The target is DNA-directed RNA polymerase subunit H from Archaea.

Target sequence: MADYNVLEHDHVPEHHLVEKKDEGRILKQYSVGKDQLPKIRKSDPCIKILEEILGADIEEGRLVRIVRTHSVSGVSVAYRVIVRG

Starting nanobody, numbered sequentially along its chain: QVQLVESGGGPVEAGGSLRLSCAASGRTSDTKAYAWFRQAPGKEREFLSVLYWRSGITSIADSVKGRFTMSRDPAKITVYLQMNGLKPEDTAVYYCAAGNELPIGARTWEEYVDDWGQGTQVTVSS

This is the structural model for those sequences.
Amino acid sequence: MADYNVLEHDHVPEHHLVEKKDEGRILKQYSVGKDQLPKIRKSDPCIKILEEILGADIEEGRLVRIVRTHSVSGVSVAYRVIVRG
Amino acid sequence: QVQLVESGGGPVEAGGSLRLSCAASGRTSDTKAYAWFRQAPGKEREFLSVLYWRSGITSIADSVKGRFTMSRDPAKITVYLQMNGLKPEDTAVYYCAAGNELPIGARTWEEYVDDWGQGTQVTVSS
Repeated sequence: MADYNVLEHDHVPEHHLVEKKDEGRILKQYSVGKDQLPKIRKSDPCIKILEEILGADIEEGRLVRIVRTHSVSGVSVAYRVIVRG
Repeated sequence: QVQLVESGGGPVEAGGSLRLSCAASGRTSDTKAYAWFRQAPGKEREFLSVLYWRSGITSIADSVKGRFTMSRDPAKITVYLQMNGLKPEDTAVYYCAAGNELPIGARTWEEYVDDWGQGTQVTVSS
């Protein structure tokens, strides 16, 4: 069993689908290509929820922005690329 | 920018019903969700309901579940808040809101509002 106990469930971090028109700006801002970013599977529950509320399939290769709010360190932002799976 | 114009507010007797409307115009193609909030005198703004535009899925705050219902007319880019069984504590300014992002797991919807309406007053008399 992982150290983090499944009987206590913290708030799931925010997941945002990045608009296609903004992807290039974000990749340029961080000086990375999509191949250098962590991945998230299309089957991930957070991606399935995003597809449901969007009312459409989200294609592979799209960026997801993940936002965590920490009580001490403030807000952190990470990006992942949606991949098959 | 999206312009939001609320209407349908006014005085109503306790136990009555009102239907609020919010007409959206401007650059609405970027809007992913519309929401209703209210603010009673001396209180913080309260989230009531959200409608995710493309799917039509709605979510209602527990405090008003069973009495309030959110809906839309996609042809007019208009959202509605049907309010039934109104009580004096429902007296508030009601705000329409629009958001360009679809966050899941957000702590508060207010953080993701991009555009606000000016509000419409609802006054419920006993």

All structures and binding changes here are computed predictions, and none has been confirmed by measurement.

Would Lys32Pro + Tyr112Thr be a step backward for this nanobody? Result: Yes, predicted binding worsens. The substitutions remove a positive charge from CDR1 and an aromatic ring from CDR3. Neither the mutant nor the starting design can be placed reliably on the target, so contacts offer no explanation.

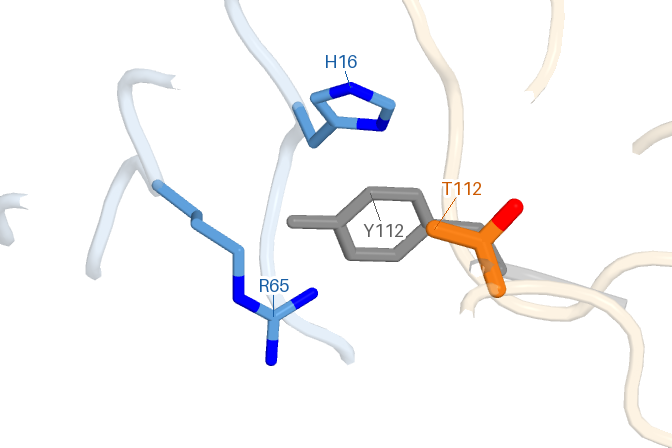
Tyr112Thr near target His16 and Arg65, with the old binder overlaid on the new pose (old side chain gray, new orange, target residues blue). The close-ups each come from a single predicted structure, whose polar contacts are dashed; the text goes by what most predictions agree on, which may be fewer bonds.

How does Lys32Tyr + Tyr112Ser change affinity for the target? Result: It probably lowers it. This time CDR1 gains a ring while CDR3 trades one for a small hydroxyl side chain. The binding mode stays uncertain, and the starting design remains the current lead.

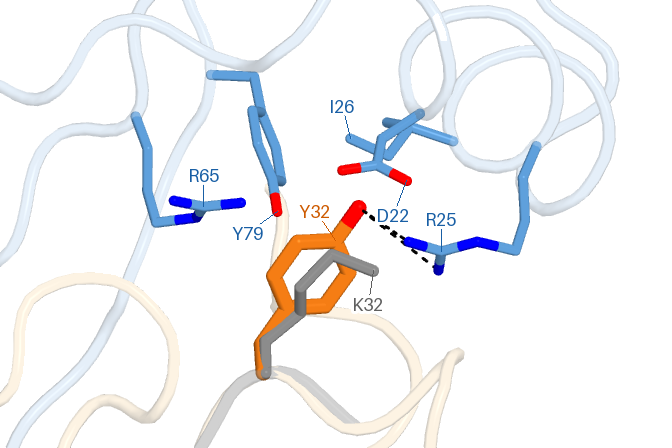
Lys32Tyr near target Asp22, Arg25, Ile26, Arg65 and Tyr79, with the old binder overlaid on the new pose.

Does Ile104Thr + Ala106Met reduce binding? Result: Yes, a reduction is predicted. CDR3 becomes more polar at one position and bulkier at the other, but there is still no trustworthy complex to interpret.

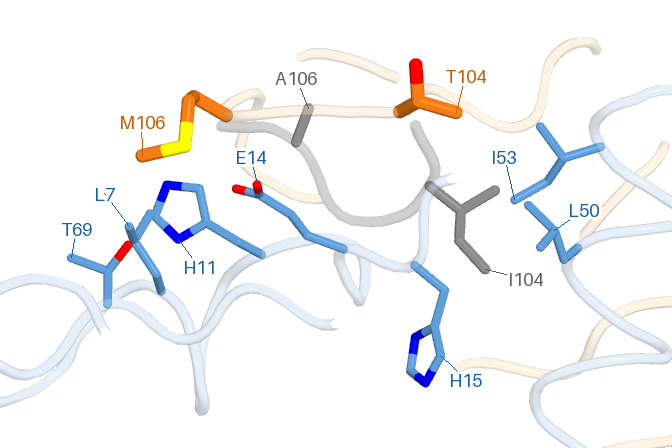
Ile104Thr + Ala106Met with target residues including Leu7, Glu14, His15, Leu50 and Ile53.

Does the Thr31Val + Pro103Ile mutant bind less or more tightly than the current lead? Result: Far more tightly, by prediction, and it becomes the lead. A credible complex emerges, with Ile103 in CDR3 resting against target His16, while Val31 in CDR1 makes no consistent contact. Replacing proline frees the backbone and restores an amide hydrogen, which may help CDR3 lie along the target's strand. The substitutions arrive together, though, so neither can take sole credit.

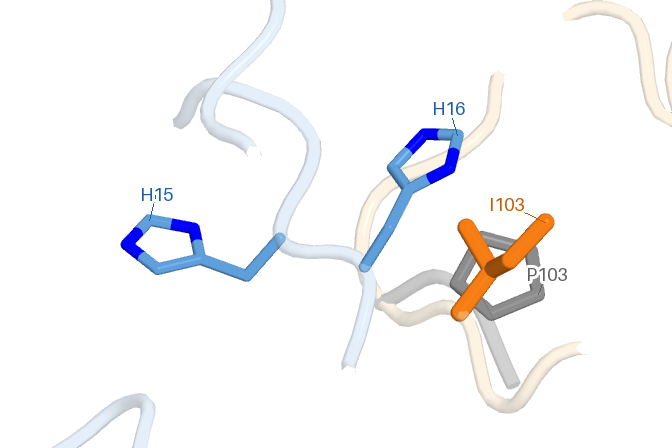
Pro103Ile beside target His15 and His16.

Is Arg54Tyr + Ile103Val a favourable change? Result: No, it is predicted to be strongly unfavourable. In CDR2, Arg54 lies against the target's Leu54, which the tyrosine only grazes. Val103 still meets target His16, but binder Ala106 loses contact with target Glu14. Arginine's flexible stem may fit better than a rigid ring, or the shorter valine may support CDR3 less well.

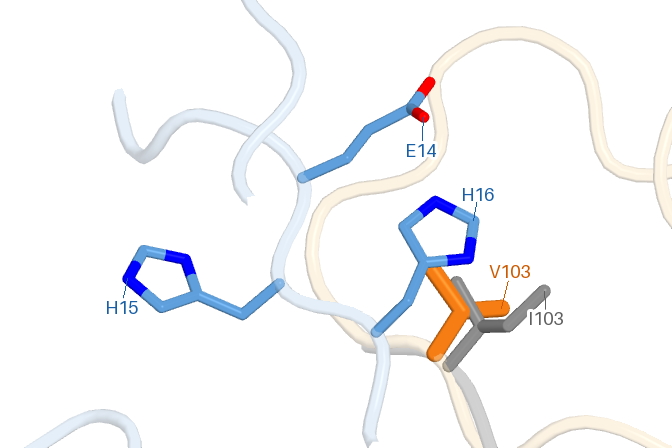
Ile103Val beside target Glu14, His15 and His16.

Would Gly105Ile set the binder back? Result: Yes, computed binding worsens sharply. Gly105 in CDR3 skims the target's Leu7, Val12, Pro13 and Glu14. The isoleucine packs against Leu7, as its neighbour Ile104 now does, while binder Ala106 and Glu111 lose their proximity to Glu14. Extra hydrophobic contact is not enough, perhaps because the loop needs glycine's small size or backbone freedom here.

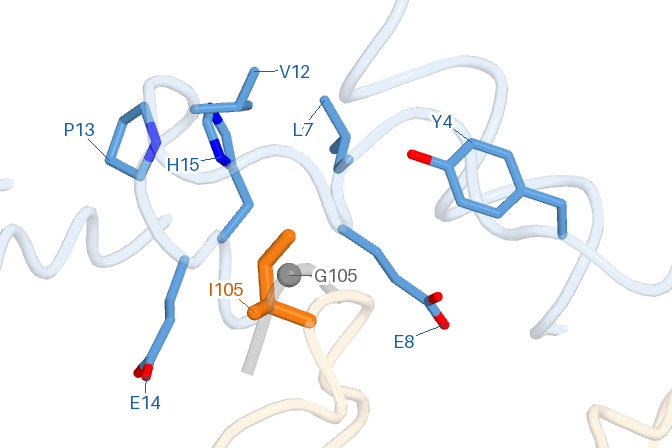
Gly105Ile with target residues including Leu7, Val12, Pro13 and Glu14.

What does Ala33Ser + Ser59Lys do to affinity? Result: It probably raises it, and this mutant takes over as the current lead. Position 33 in CDR1 has no lasting target contact either way. In CDR2, Ser59 sits against target Tyr4, whereas Lys59 just brushes target Leu7. The pose shifts and binder Ala106 leaves target Glu14, so that contact seems dispensable. The contacts themselves do not account for the gain.

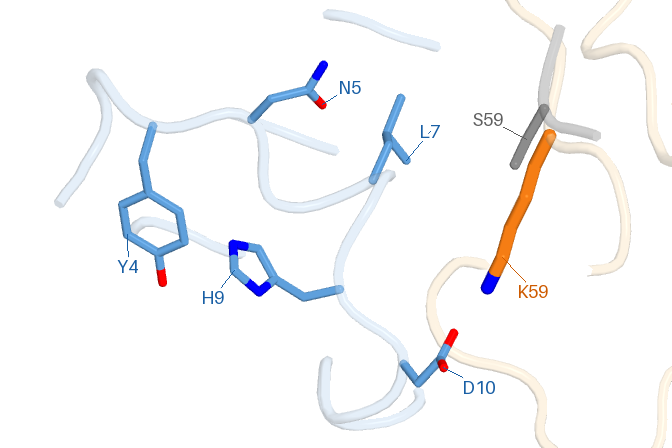
Ser59Lys near target Tyr4, Asn5, Leu7, His9 and Asp10.

Does Glu101Gly weaken binding? Result: Yes, the predicted loss is large. Glu101 in CDR3 forms a salt bridge with target Arg65, and both hydrogen-bonds to and packs against target His16. Glycine gives all of that up. It also removes a negative charge from beside target Asp22, but the lost polar pairings appear to outweigh any relief from repulsion.

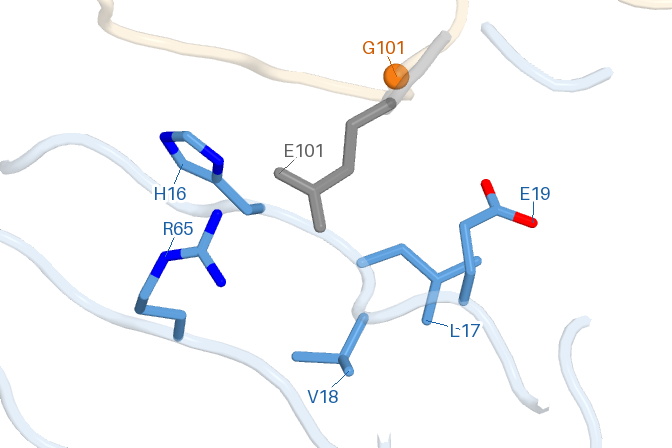
Glu101Gly with target His16, Leu17, Val18, Glu19 and Arg65.

Would Ile103Gln + Ile104Leu bind less or more tightly than the current lead? Result: Much less tightly, in the model. Ile104 nestles among the target's Val12, His15, Cys46, Ile49, Leu50 and Ile53, and forms a backbone-to-backbone hydrogen bond with His15. Leucine keeps that bond but packs only against Ile49, Leu50 and Ile53, while Gln103 stays on target His16.

The pose also shifts: binder Leu102 loses its packing with target Leu17, and Ala106 gains a backbone hydrogen bond to target Glu14 as Tyr112 lets go of it. A poorer hydrophobic fit is plausible, though either substitution could be responsible.

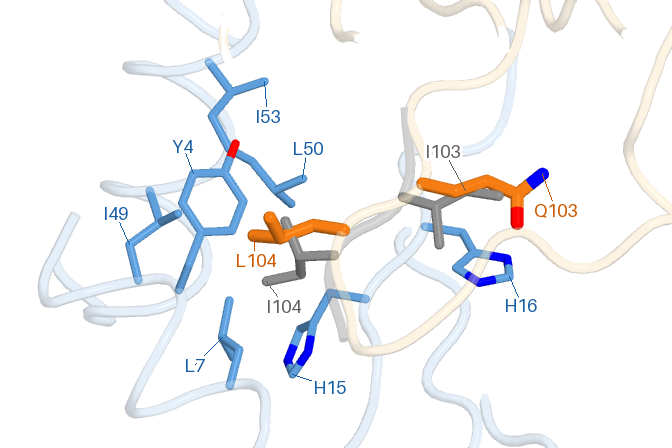
Ile103Gln + Ile104Leu with target residues including His15, His16, Ile49, Leu50 and Ile53.

Is Ile103Arg + Gly105Phe good for binding? Result: No, it is expected to be very harmful. Arg103 maintains contact with target His16, and Phe105 reaches target Val12. Elsewhere, binder Glu101 trades packing on target His16 for Leu17, binder Leu102 loses its packing on Leu17, and Ile57 in CDR2 comes off target Ile53. The added bulk may unseat the loops, which would fit the earlier result with isoleucine at 105.

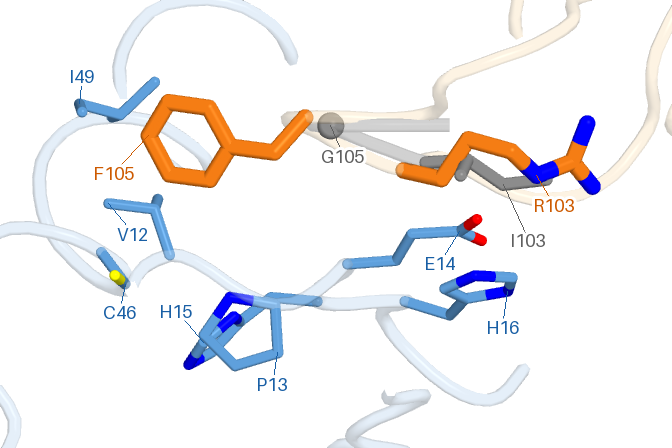
Ile103Arg + Gly105Phe with target residues including Val12, Pro13, Glu14 and His16.

Would Arg54Leu + Ile57Val be a step backward? Result: Yes, modelled binding declines. The leucine at binder position 54 still meets the target's Leu54, as arginine does. Ile57, however, packs against Glu52 and Ile53 on the target's helix, and the shorter valine hardly reaches them. That lost reach may explain the decline, although removing arginine's charge could also contribute.

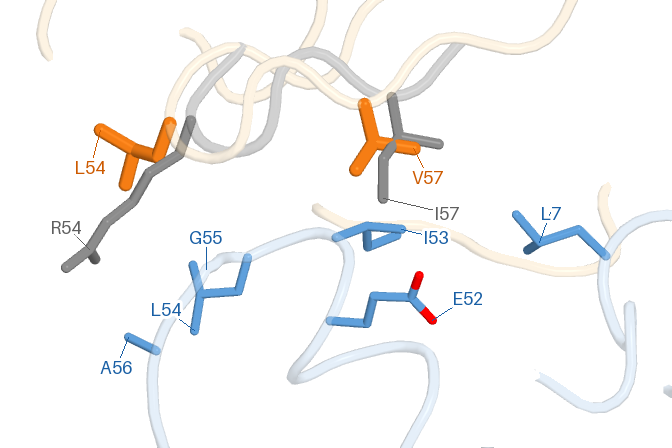
Arg54Leu + Ile57Val with target residues including Glu52, Ile53 and Leu54.

How does Tyr52Lys + Leu102Met affect affinity? Result: It probably lowers it greatly, and the mutant has no dependable binding mode. In the current lead, Tyr52 in CDR2 covers target Ile53. Leu102 in CDR3 pairs its backbone with target Leu17 and tucks its side chain against Leu17, Leu50, Ile53 and Leu54. A charged lysine and a more flexible methionine may both suit this greasy surface poorly, but their effects cannot be separated.

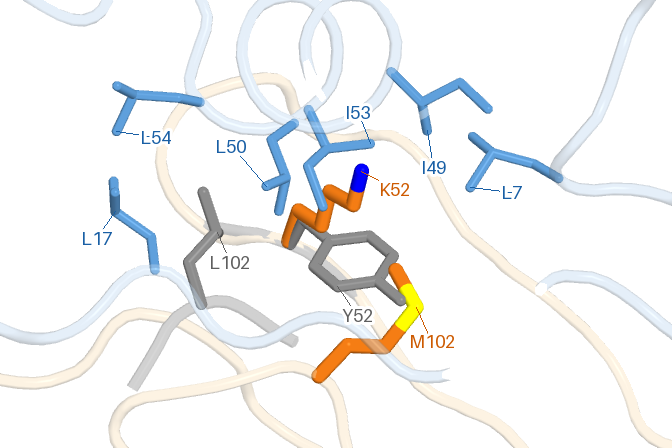
Tyr52Lys + Leu102Met overlaid on the earlier pose, with target residues including Leu17, Leu50, Ile53 and Leu54.

Does Tyr52Pro alone reduce binding? Result: Yes, severely, according to the prediction. The ring that rests on target Ile53 is gone, and again no reliable complex forms. Proline may distort CDR2 as well, but both replacements at this position are consistent with tyrosine helping to seat the nanobody on the helix.

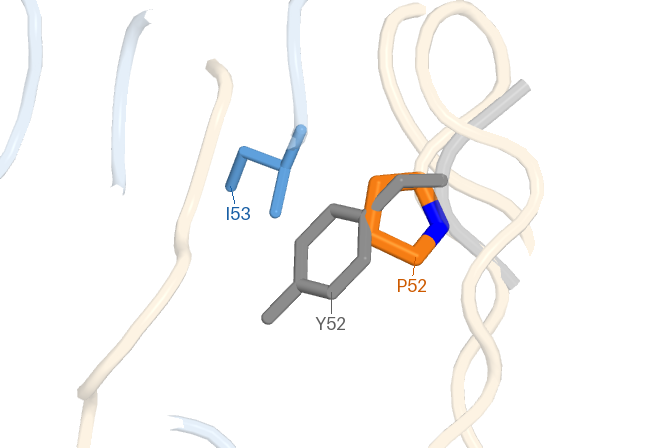
Tyr52Pro overlaid on the earlier pose, beside target Ile53.

Does the Ile104Val mutant hold the target less or more firmly than the current lead? Result: Far less firmly, as computed. Valine preserves the backbone bond with target His15 and much of the packing, and it picks up target Leu7, but it loses Val12 and Cys46. The side chain is only one carbon smaller, which suggests that this hydrophobic pocket needs to be filled closely.

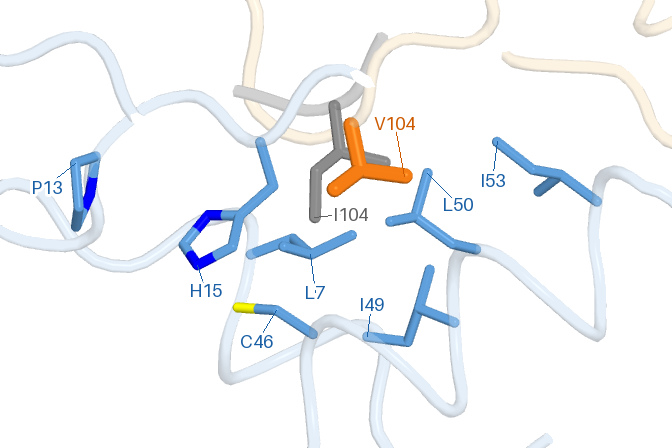
Ile104Val with target residues including Leu7, His15, Cys46, Ile49, Leu50 and Ile53.

Is Ser55Gly + Ile104Leu a helpful change? Result: No, it is predicted to be highly unfavourable. Ser55 in CDR2 packs against target Ile53 and hydrogen-bonds to its backbone, whereas glycine only skirts the end of that helix. Leu104 keeps the backbone bond with target His15 but stops packing against Val12, His15 and Ile53. A new backbone hydrogen bond from binder Arg107 to target Glu14 does not compensate. Both the missing hydroxyl and leucine's different branching are plausible causes.

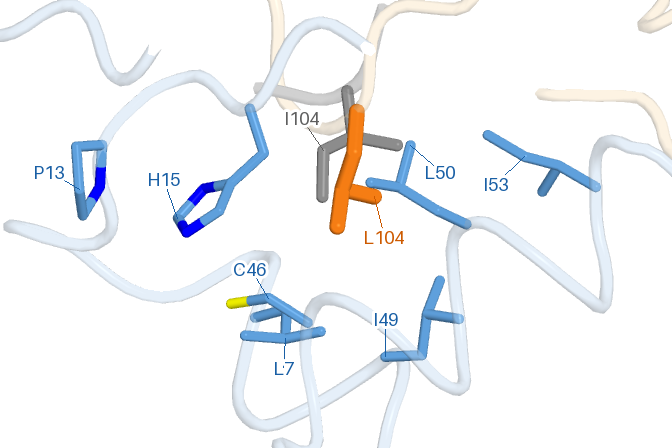
Ile104Leu with target residues including His15, Cys46, Ile49, Leu50 and Ile53.

Would Ser55Thr cost the binder ground? Result: No, it is a predicted step forward and becomes the current lead. Like serine, threonine packs against target Ile53 and hydrogen-bonds to its backbone. With the partner unchanged, the reason is uncertain, but the added methyl group may make the fit snugger or hold the hydroxyl in place.

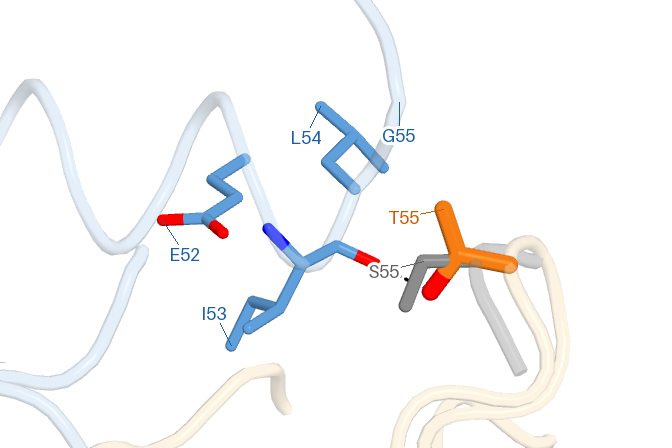
Ser55Thr beside target Glu52, Ile53, Leu54 and Gly55.

How does Ile103Leu change affinity? Result: It probably lowers it by a large margin. Leucine still rests against target His16, and binder Glu101 even moves away from the like-charged target Asp22, so the contacts do not explain the drop. Isoleucine branches next to the backbone and favours an extended chain, which may matter here. The earlier mutant carrying the similarly branched valine also fares poorly, so size could count too.

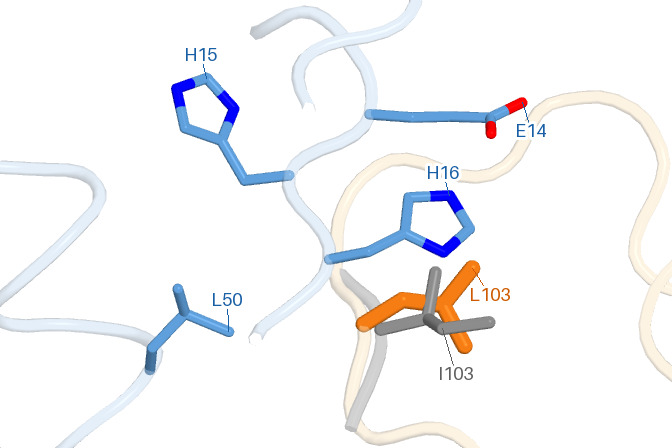
Ile103Leu with target Glu14, His15, His16 and Leu50.

The best design overall carries Thr31Val + Ala33Ser + Ser55Thr + Ser59Lys + Pro103Ile. It is predicted to bind far better than the starting nanobody, through a confidently modelled interface.

Final sequence: QVQLVESGGGPVEAGGSLRLSCAASGRTSDVKSYAWFRQAPGKEREFLSVLYWRTGITKIADSVKGRFTMSRDPAKITVYLQMNGLKPEDTAVYYCAAGNELIIGARTWEEYVDDWGQGTQVTVSS

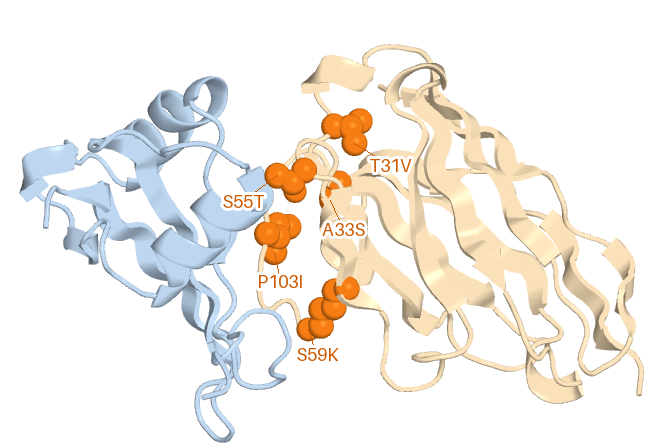
The final complex, with the target pale blue, the binder pale orange and side chains that differ from the start as orange spheres.

So what does this target want? The predictions favour a CDR3 that runs along the target's His15 to Leu17 strand, with backbone hydrogen bonds from binder Leu102 and Ile104. Those same residues press hydrophobic side chains against the helix bearing target Leu50 and Ile53. Shape seems to matter as much as greasiness: isoleucine is preferred at both 103 and 104, and glycine at 105.

Polar contacts flank this core. Binder Glu101 supplies an acid for target Arg65 and His16, Lys32 forms a salt bridge with target Glu19, and Tyr112 hydrogen-bonds to target Glu14 while packing against it and His16. On the helix, the models favour a CDR2 with aromatic Tyr52 and hydrophobic Ile57 against target Ile53, the long Arg54 against target Leu54, and Thr55 offering a hydroxyl to the backbone of Ile53.

The predictions argue against bulk at binder position 105, removing the acid at 101, giving up the ring at 52, and treating leucine or valine as interchangeable with isoleucine at 103 and 104. Positions 32, 54, 57, 59, 102 and 112 are only ever changed alongside another, so their preferences are less certain.